Side-chain substitutions in a minibinder against a YCII-related domain-containing protein

The target was a YCII-related domain-containing protein from Bacillales.

Target sequence: MRSFLVLLGNKQTGSLREDLLEQHVQHLEAMSRLGCLRLCGPFTDGDGAVMVFSGRSAEEVEDWVMQDPFIKERYYASYDIKEFTEANESNRWLMGEPEA

Starting binder sequence: SKEEAIEEFISILRELIEAAEEEDSDLLKELLERMLEIVESGEAPLAEMGILANTAMGAVKRSKLYDPEIEERIRRLQERIARLQAEEAAAAQ

Computed backbone of the complex, before any changes:
Amino acid sequence: MRSFLVLLGNKQTGSLREDLLEQHVQHLEAMSRLGCLRLCGPFTDGDGAVMVFSGRSAEEVEDWVMQDPFIKERYYASYDIKEFTEANESNRWLMGEPEA
Amino acid sequence: SKEEAIEEFISILRELIEAAEEEDSDLLKELLERMLEIVESGEAPLAEMGILANTAMGAVKRSKLYDPEIEERIRRLQERIARLQAEEAAAAQ
């Protein structure tokens, strides 16, 4: 499984509808149960959000992003997807690895 | 059980992605029918089914396969999941 960073941007002005938030949370719960979503959250400055996915390809992750109710309803009007290699203790923080 | 149904759907999806990459139209048709059968059983959680079905459709659309039967099976799967999700949402109201 490959790691993908998604940055959501261009947040809609105005209040967030409660039913849209509930639909988004249902999407997040399903993604988490499937083992696809590792973490997410809005930026503390209130303009954007981060999502980190485990997937087989950028195209697969984009499919998941596009079906997110926040994207479908344009609560966030843009997104960027960037693959990365996770550094952690199990791979010794990528010690001895060439950069991706 | 719900767990068994979602596990089977995930297994089929993995096979389907490989079949799409290999352009195996016959296997794709079989796998899409198996996915529909699981959806029709009513055993699987619909939110997960919707995500996985969309993933399958994306993989097929990105393939070089141009087969009307594959397109029809994708349409049937999407419509069935959407209808069941709408019925579930209405019942929750």

All structures and effects on binding described here were computed by a prediction model, and none was measured in the laboratory.

1. The first candidate changed L to F at position 52, in the binder's third helix, where the leucine rested against target L34. Predicted binding was much weaker, and the starting design remained the incumbent. No reliable complex emerged. Phenylalanine kept the hydrophobic character, so its rigid ring may have fitted poorly in this arrangement of the two proteins.

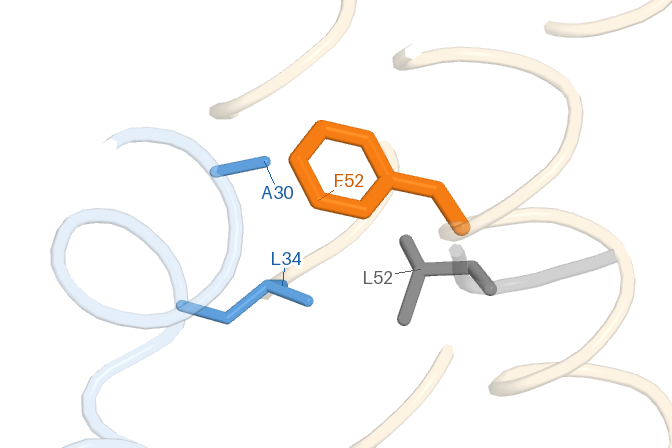
L to F at position 52 beside target A30 and L34, with the old side chain gray, the new one orange and target residues blue. Only one of the repeated predictions is pictured each time, with dashes for its possible hydrogen bonds; some don't hold up in repeat predictions, and the text doesn't count them.

2. The same leucine, the partner of target L34, was next changed from L to S at position 52. This was predicted to impair binding severely. The binder's placement became uncertain, plausibly because a small polar serine could not cover a hydrophobic neighbor.

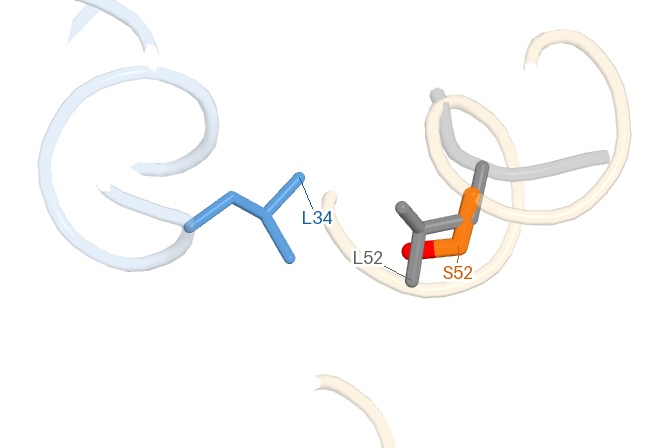
L to S at position 52, beside target L34.

3. Two substitutions came together: E to Y at position 18 in the first helix, and A to W at position 47 in the third. The glutamate had no lasting contact with the target, and the alanine only grazed target A30. The candidate was a poorer predicted binder, and both substitutions were dropped. Y18 still made no regular contact, while W47 lay against target Q26 and hydrogen-bonded to it. That gain did not explain the decline, and neither substitution could be blamed individually.

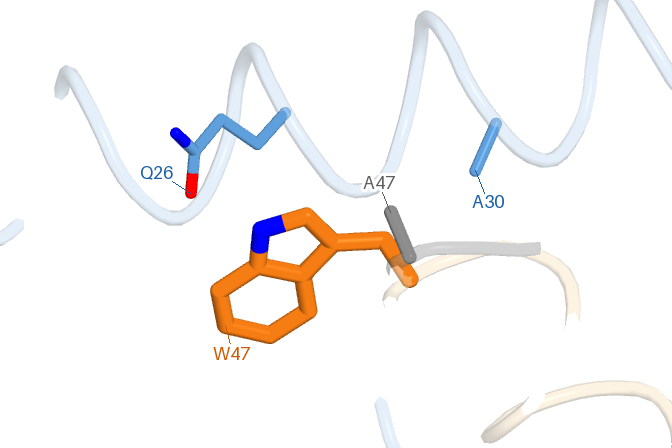
A to W at position 47, with target Q26 and A30.

4. This candidate changed I to L at position 51, a third-helix residue nestled among target H27, A30, M31 and L34. The substitution was expected to reduce affinity, and the incumbent stayed. The model could not place the binder with confidence. Leucine matches isoleucine in size but branches farther from the backbone, which suggested a site sensitive to shape.

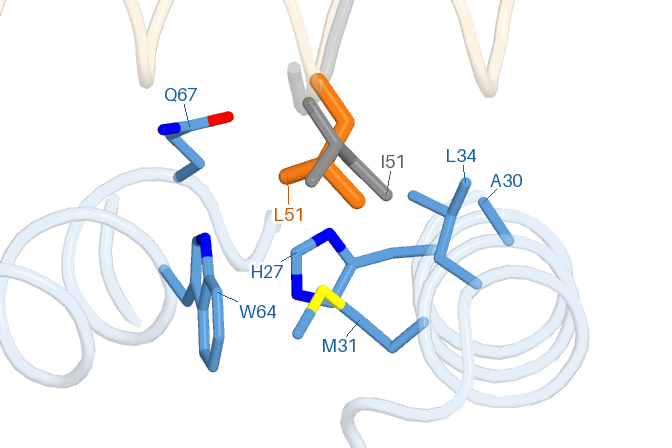
I to L at position 51, among target H27, A30, M31, L34, W64 and Q67.

5. Next came R to K at position 14 with R to E at position 62. In the first helix, R14 brushed target R56; in the third, R62 lay along target E59 and formed a salt bridge with D63. Predicted binding fell sharply, and no dependable pose remained. Putting a negative charge opposite acidic residues was the likelier cause, although the lysine was never tested separately.

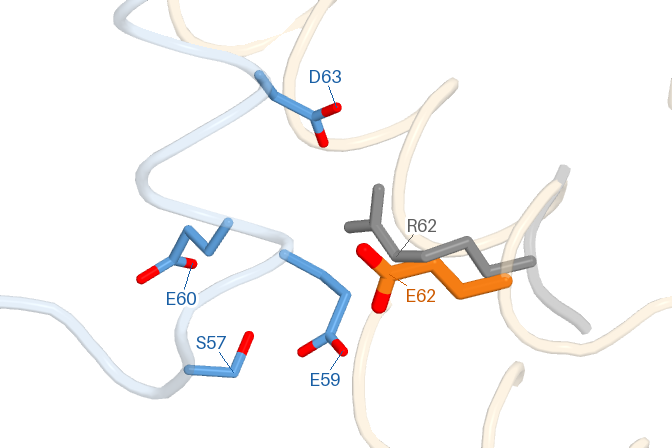
R to E at position 62, superimposed on the earlier pose, with target S57, E59, E60 and D63.

6. The next substitution was G to H at position 58, where the third helix passed lightly by target D63. It was predicted to impair binding and was discarded. The complex was poorly defined, perhaps because a ring needed space that glycine, with no side chain, had left free.

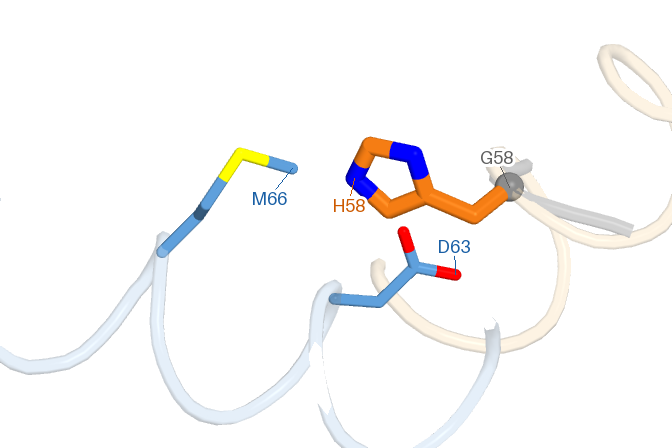
G to H at position 58, superimposed on the earlier pose, near target D63 and M66.

7. Another candidate changed I to W at position 51, replacing the isoleucine that met target H27, A30, M31 and L34. It was a far poorer predicted binder, with no convincing pose. The large indole probably could not fit between the helices.

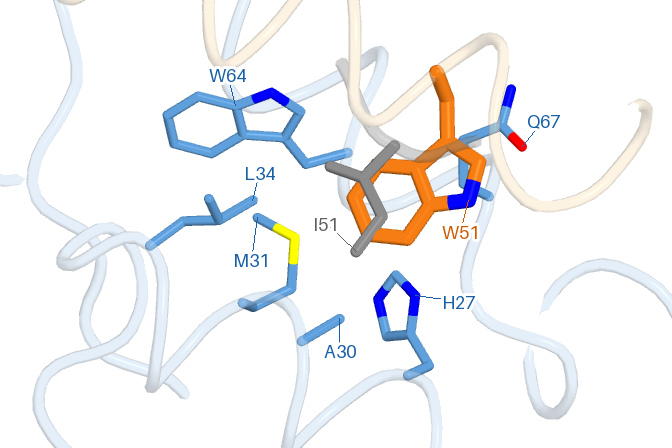
I to W at position 51, with target H27, A30, M31, L34, W64 and Q67.

8. That isoleucine, with the same target neighbors, was then changed from I to V at position 51. Predicted binding was stronger, and this candidate became the incumbent. V51 kept contact with target M31 and L34 while giving up H27 and A30, and binder N54 gained a hydrogen bond to the backbone of target D63. Valine retains isoleucine's branching near the backbone with less bulk, which may have let the helix settle more comfortably.

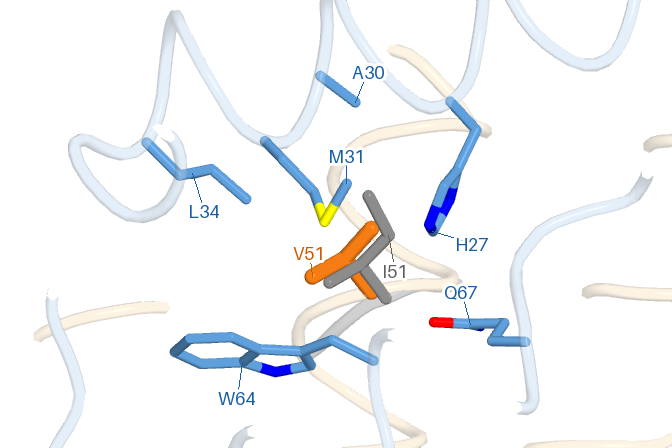
I to V at position 51, surrounded by target H27, A30, M31, L34, W64 and Q67.

9. On this background came E to V at position 48. The third-helix glutamate leaned on target A30 and L34 and formed a salt bridge with R33. The substitution was expected to reduce affinity greatly and was not kept. No trustworthy pose was found. Valine offered hydrophobic surface, but presumably lacked the reach and charge needed to engage the arginine.

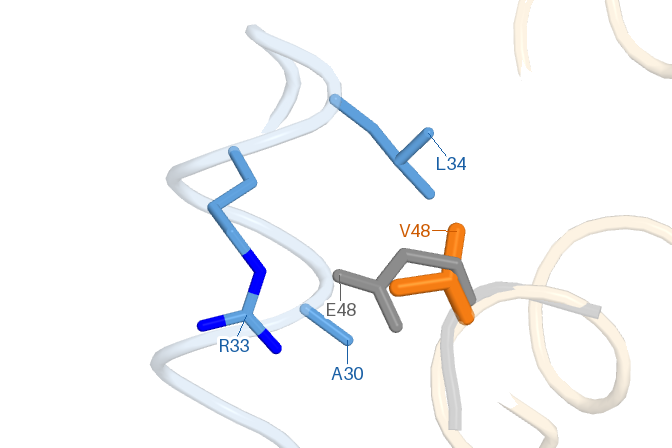
E to V at position 48, superimposed on the earlier pose, with target A30, R33 and L34.

10. This candidate changed T to R at position 55, where the third-helix threonine touched target E60 and hydrogen-bonded to W64. Predicted binding was far weaker, and the binder had no settled placement. Although E60 offered an opposite charge, a long, charged side chain probably suited the close quarters beside the tryptophan poorly.

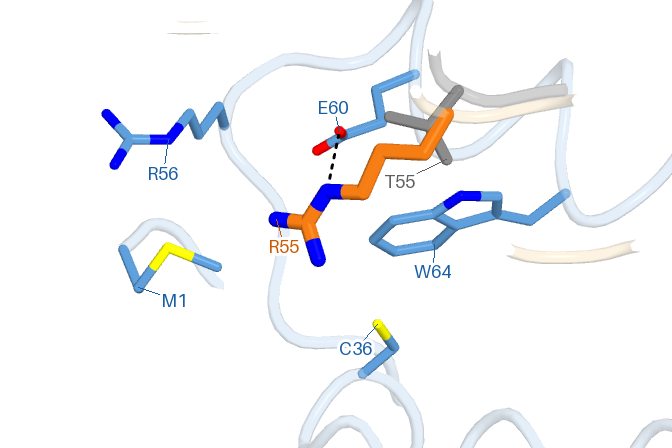
T to R at position 55, with target M1, C36, R56, E60 and W64.

11. In the first helix, the next substitution was I to T at position 10, which by now only skimmed target L34. Predicted binding was essentially unchanged, so the incumbent kept its isoleucine. T10 made glancing contact with target R33 and L34, and binder I6 came to rest on R33. The position appeared peripheral enough to tolerate a polar residue.

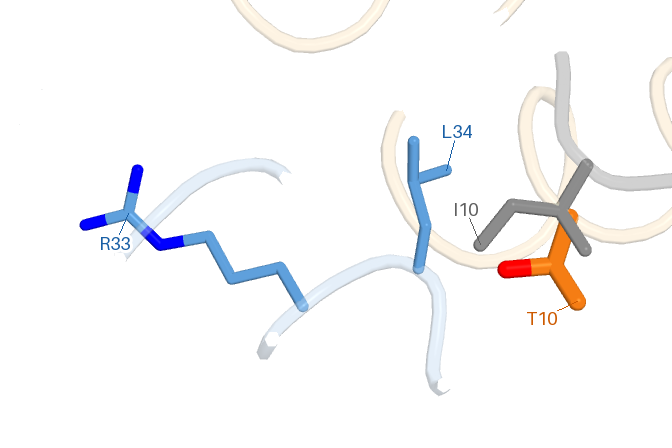
I to T at position 10 near target R33 and L34, with the old binder superimposed on the new pose.

12. A to L at position 47 was paired with T to H at position 55. The alanine lightly touched target Q26 and A30, while the threonine met E60 and hydrogen-bonded to W64. Together they were predicted to impair binding heavily, leaving no credible pose. Histidine may have been too bulky and polar beside W64, but a cost from the leucine could not be excluded.

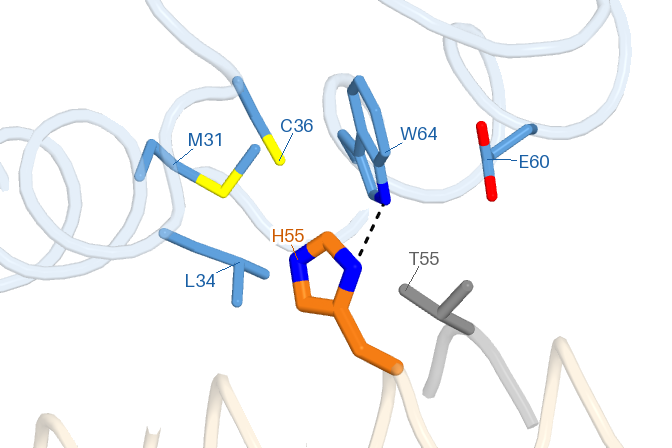
T to H at position 55, with target M31, L34, C36, E60 and W64.

13. The next candidate changed V to F at position 51, where valine sat against target M31 and L34. It was a much poorer predicted binder, and the valine stayed. The complex was again ill-defined, consistent with a site that disfavored leucine and tryptophan and preferred a compact side chain.

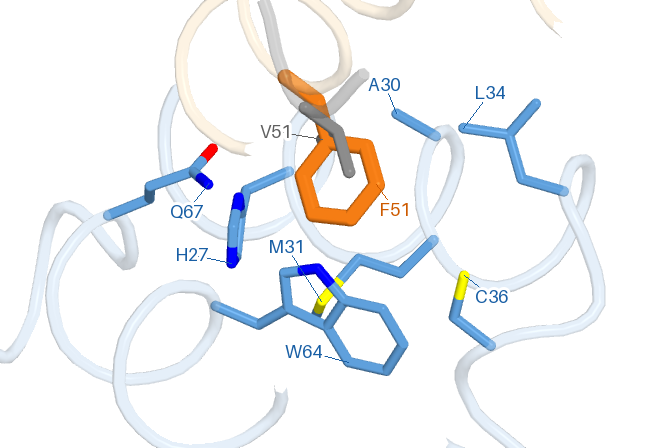
V to F at position 51, among target H27, A30, M31, L34, C36, W64 and Q67.

14. Then came R to Y at position 62, replacing the arginine that lay on target E59 and paired with D63. A large loss of affinity was expected, and the model found no firm pose. Tyrosine cannot form a salt bridge, so this lone substitution supported the inference that the acidic patch needed a positive partner.

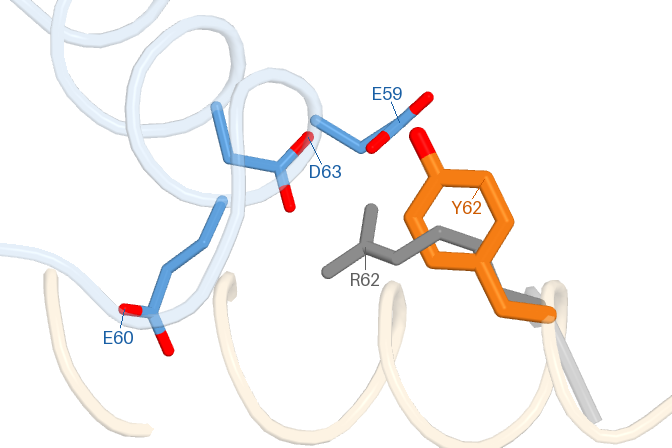
R to Y at position 62, superimposed on the earlier pose, facing target E59, E60 and D63.

15. This candidate changed L to P at position 28, a loop residue with no persistent target contact. Predicted binding was much stronger, making it the new incumbent. The binder shifted on the target: P28 packed against target R56, which also hydrogen-bonded to the backbone of binder D26. From the second helix, binder L31 reached target L34, and binder R34 hydrogen-bonded to the backbone of target R33. Meanwhile, binder E48 left target A30 and L34, and binder G50 lost a backbone hydrogen bond to target Q67. Proline restricts the backbone, and may have held the loop in a shape that favored this new arrangement.

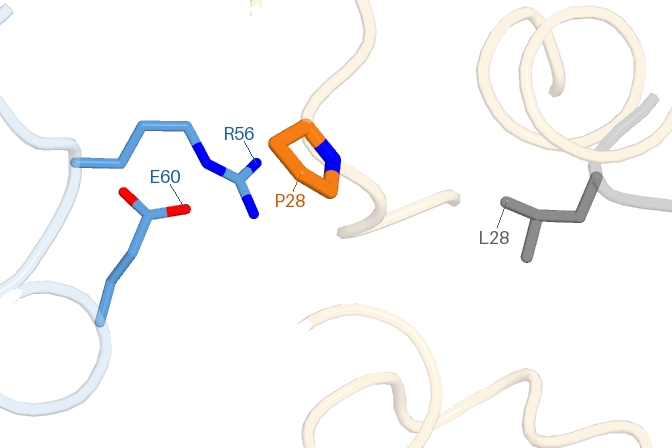
L to P at position 28 near target R56 and E60, with the old binder superimposed on the new pose.

16. L to F at position 52 was then combined with T to I at position 55. The leucine still touched target L34, while the threonine now hydrogen-bonded to target Q67. The pair was predicted to improve binding and was carried forward. F52 covered target A30 and L34, and I55 packed against M31 and W64. Binder E48 regained target A30 but packed less against R33. Binder N54 stopped packing on target Q67 and made a backbone hydrogen bond to it, while V51 lost its own. Better hydrophobic coverage was a plausible reason, though neither substitution could be credited alone. Phenylalanine had been unfavorable in the starting design, so the shifted pose or altered neighbors may have made room for it.

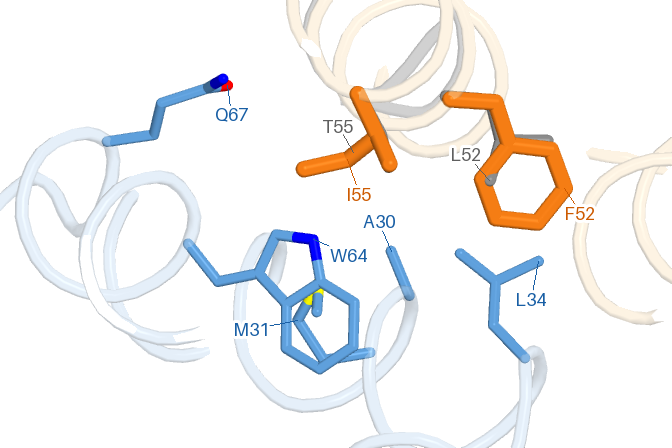
L to F at position 52 and T to I at position 55, with target A30, M31, L34, W64 and Q67.

The best design overall carried P28, V51, F52 and I55. It was a far better predicted binder than the start, with a confidently modelled interface.

Final binder sequence: SKEEAIEEFISILRELIEAAEEEDSDLPKELLERMLEIVESGEAPLAEMGVFANIAMGAVKRSKLYDPEIEERIRRLQERIARLQAEEAAAAQ

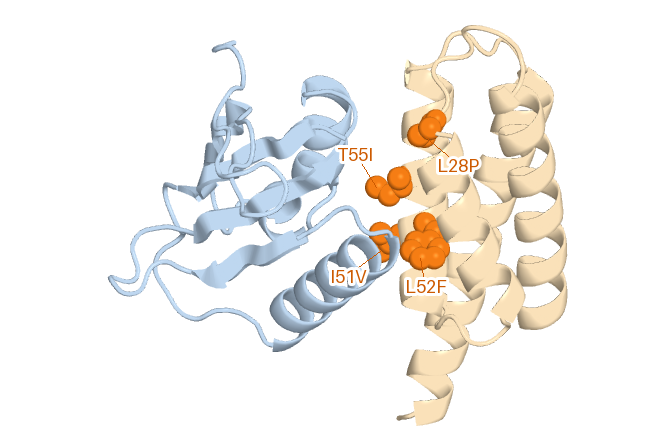
The final complex, with the target pale blue, the binder pale orange and the side chains that differ from the start as orange spheres.

The predictions favored hydrophobic cover for target A30, M31, L34 and W64. The binder supplied it through a compact valine at 51, phenylalanine at 52 and isoleucine at 55, supported by L31 and M35 from its second helix. Complementary charges flanked this patch, with binder E48 opposite target R33 and binder R62 opposite target E59, E60 and D63. Proline at binder position 28 was favored in the loop, where the backbone of D26 and L27 hydrogen-bonded to target R56.

The predictions argued against leucine or aromatic rings at binder position 51, serine at 52, arginine at 55, histidine at 58, and losing the charge at 48 or 62. Those substitutions were tested before the pose shifted, and position 52 showed that a side chain's predicted value could depend on its surroundings.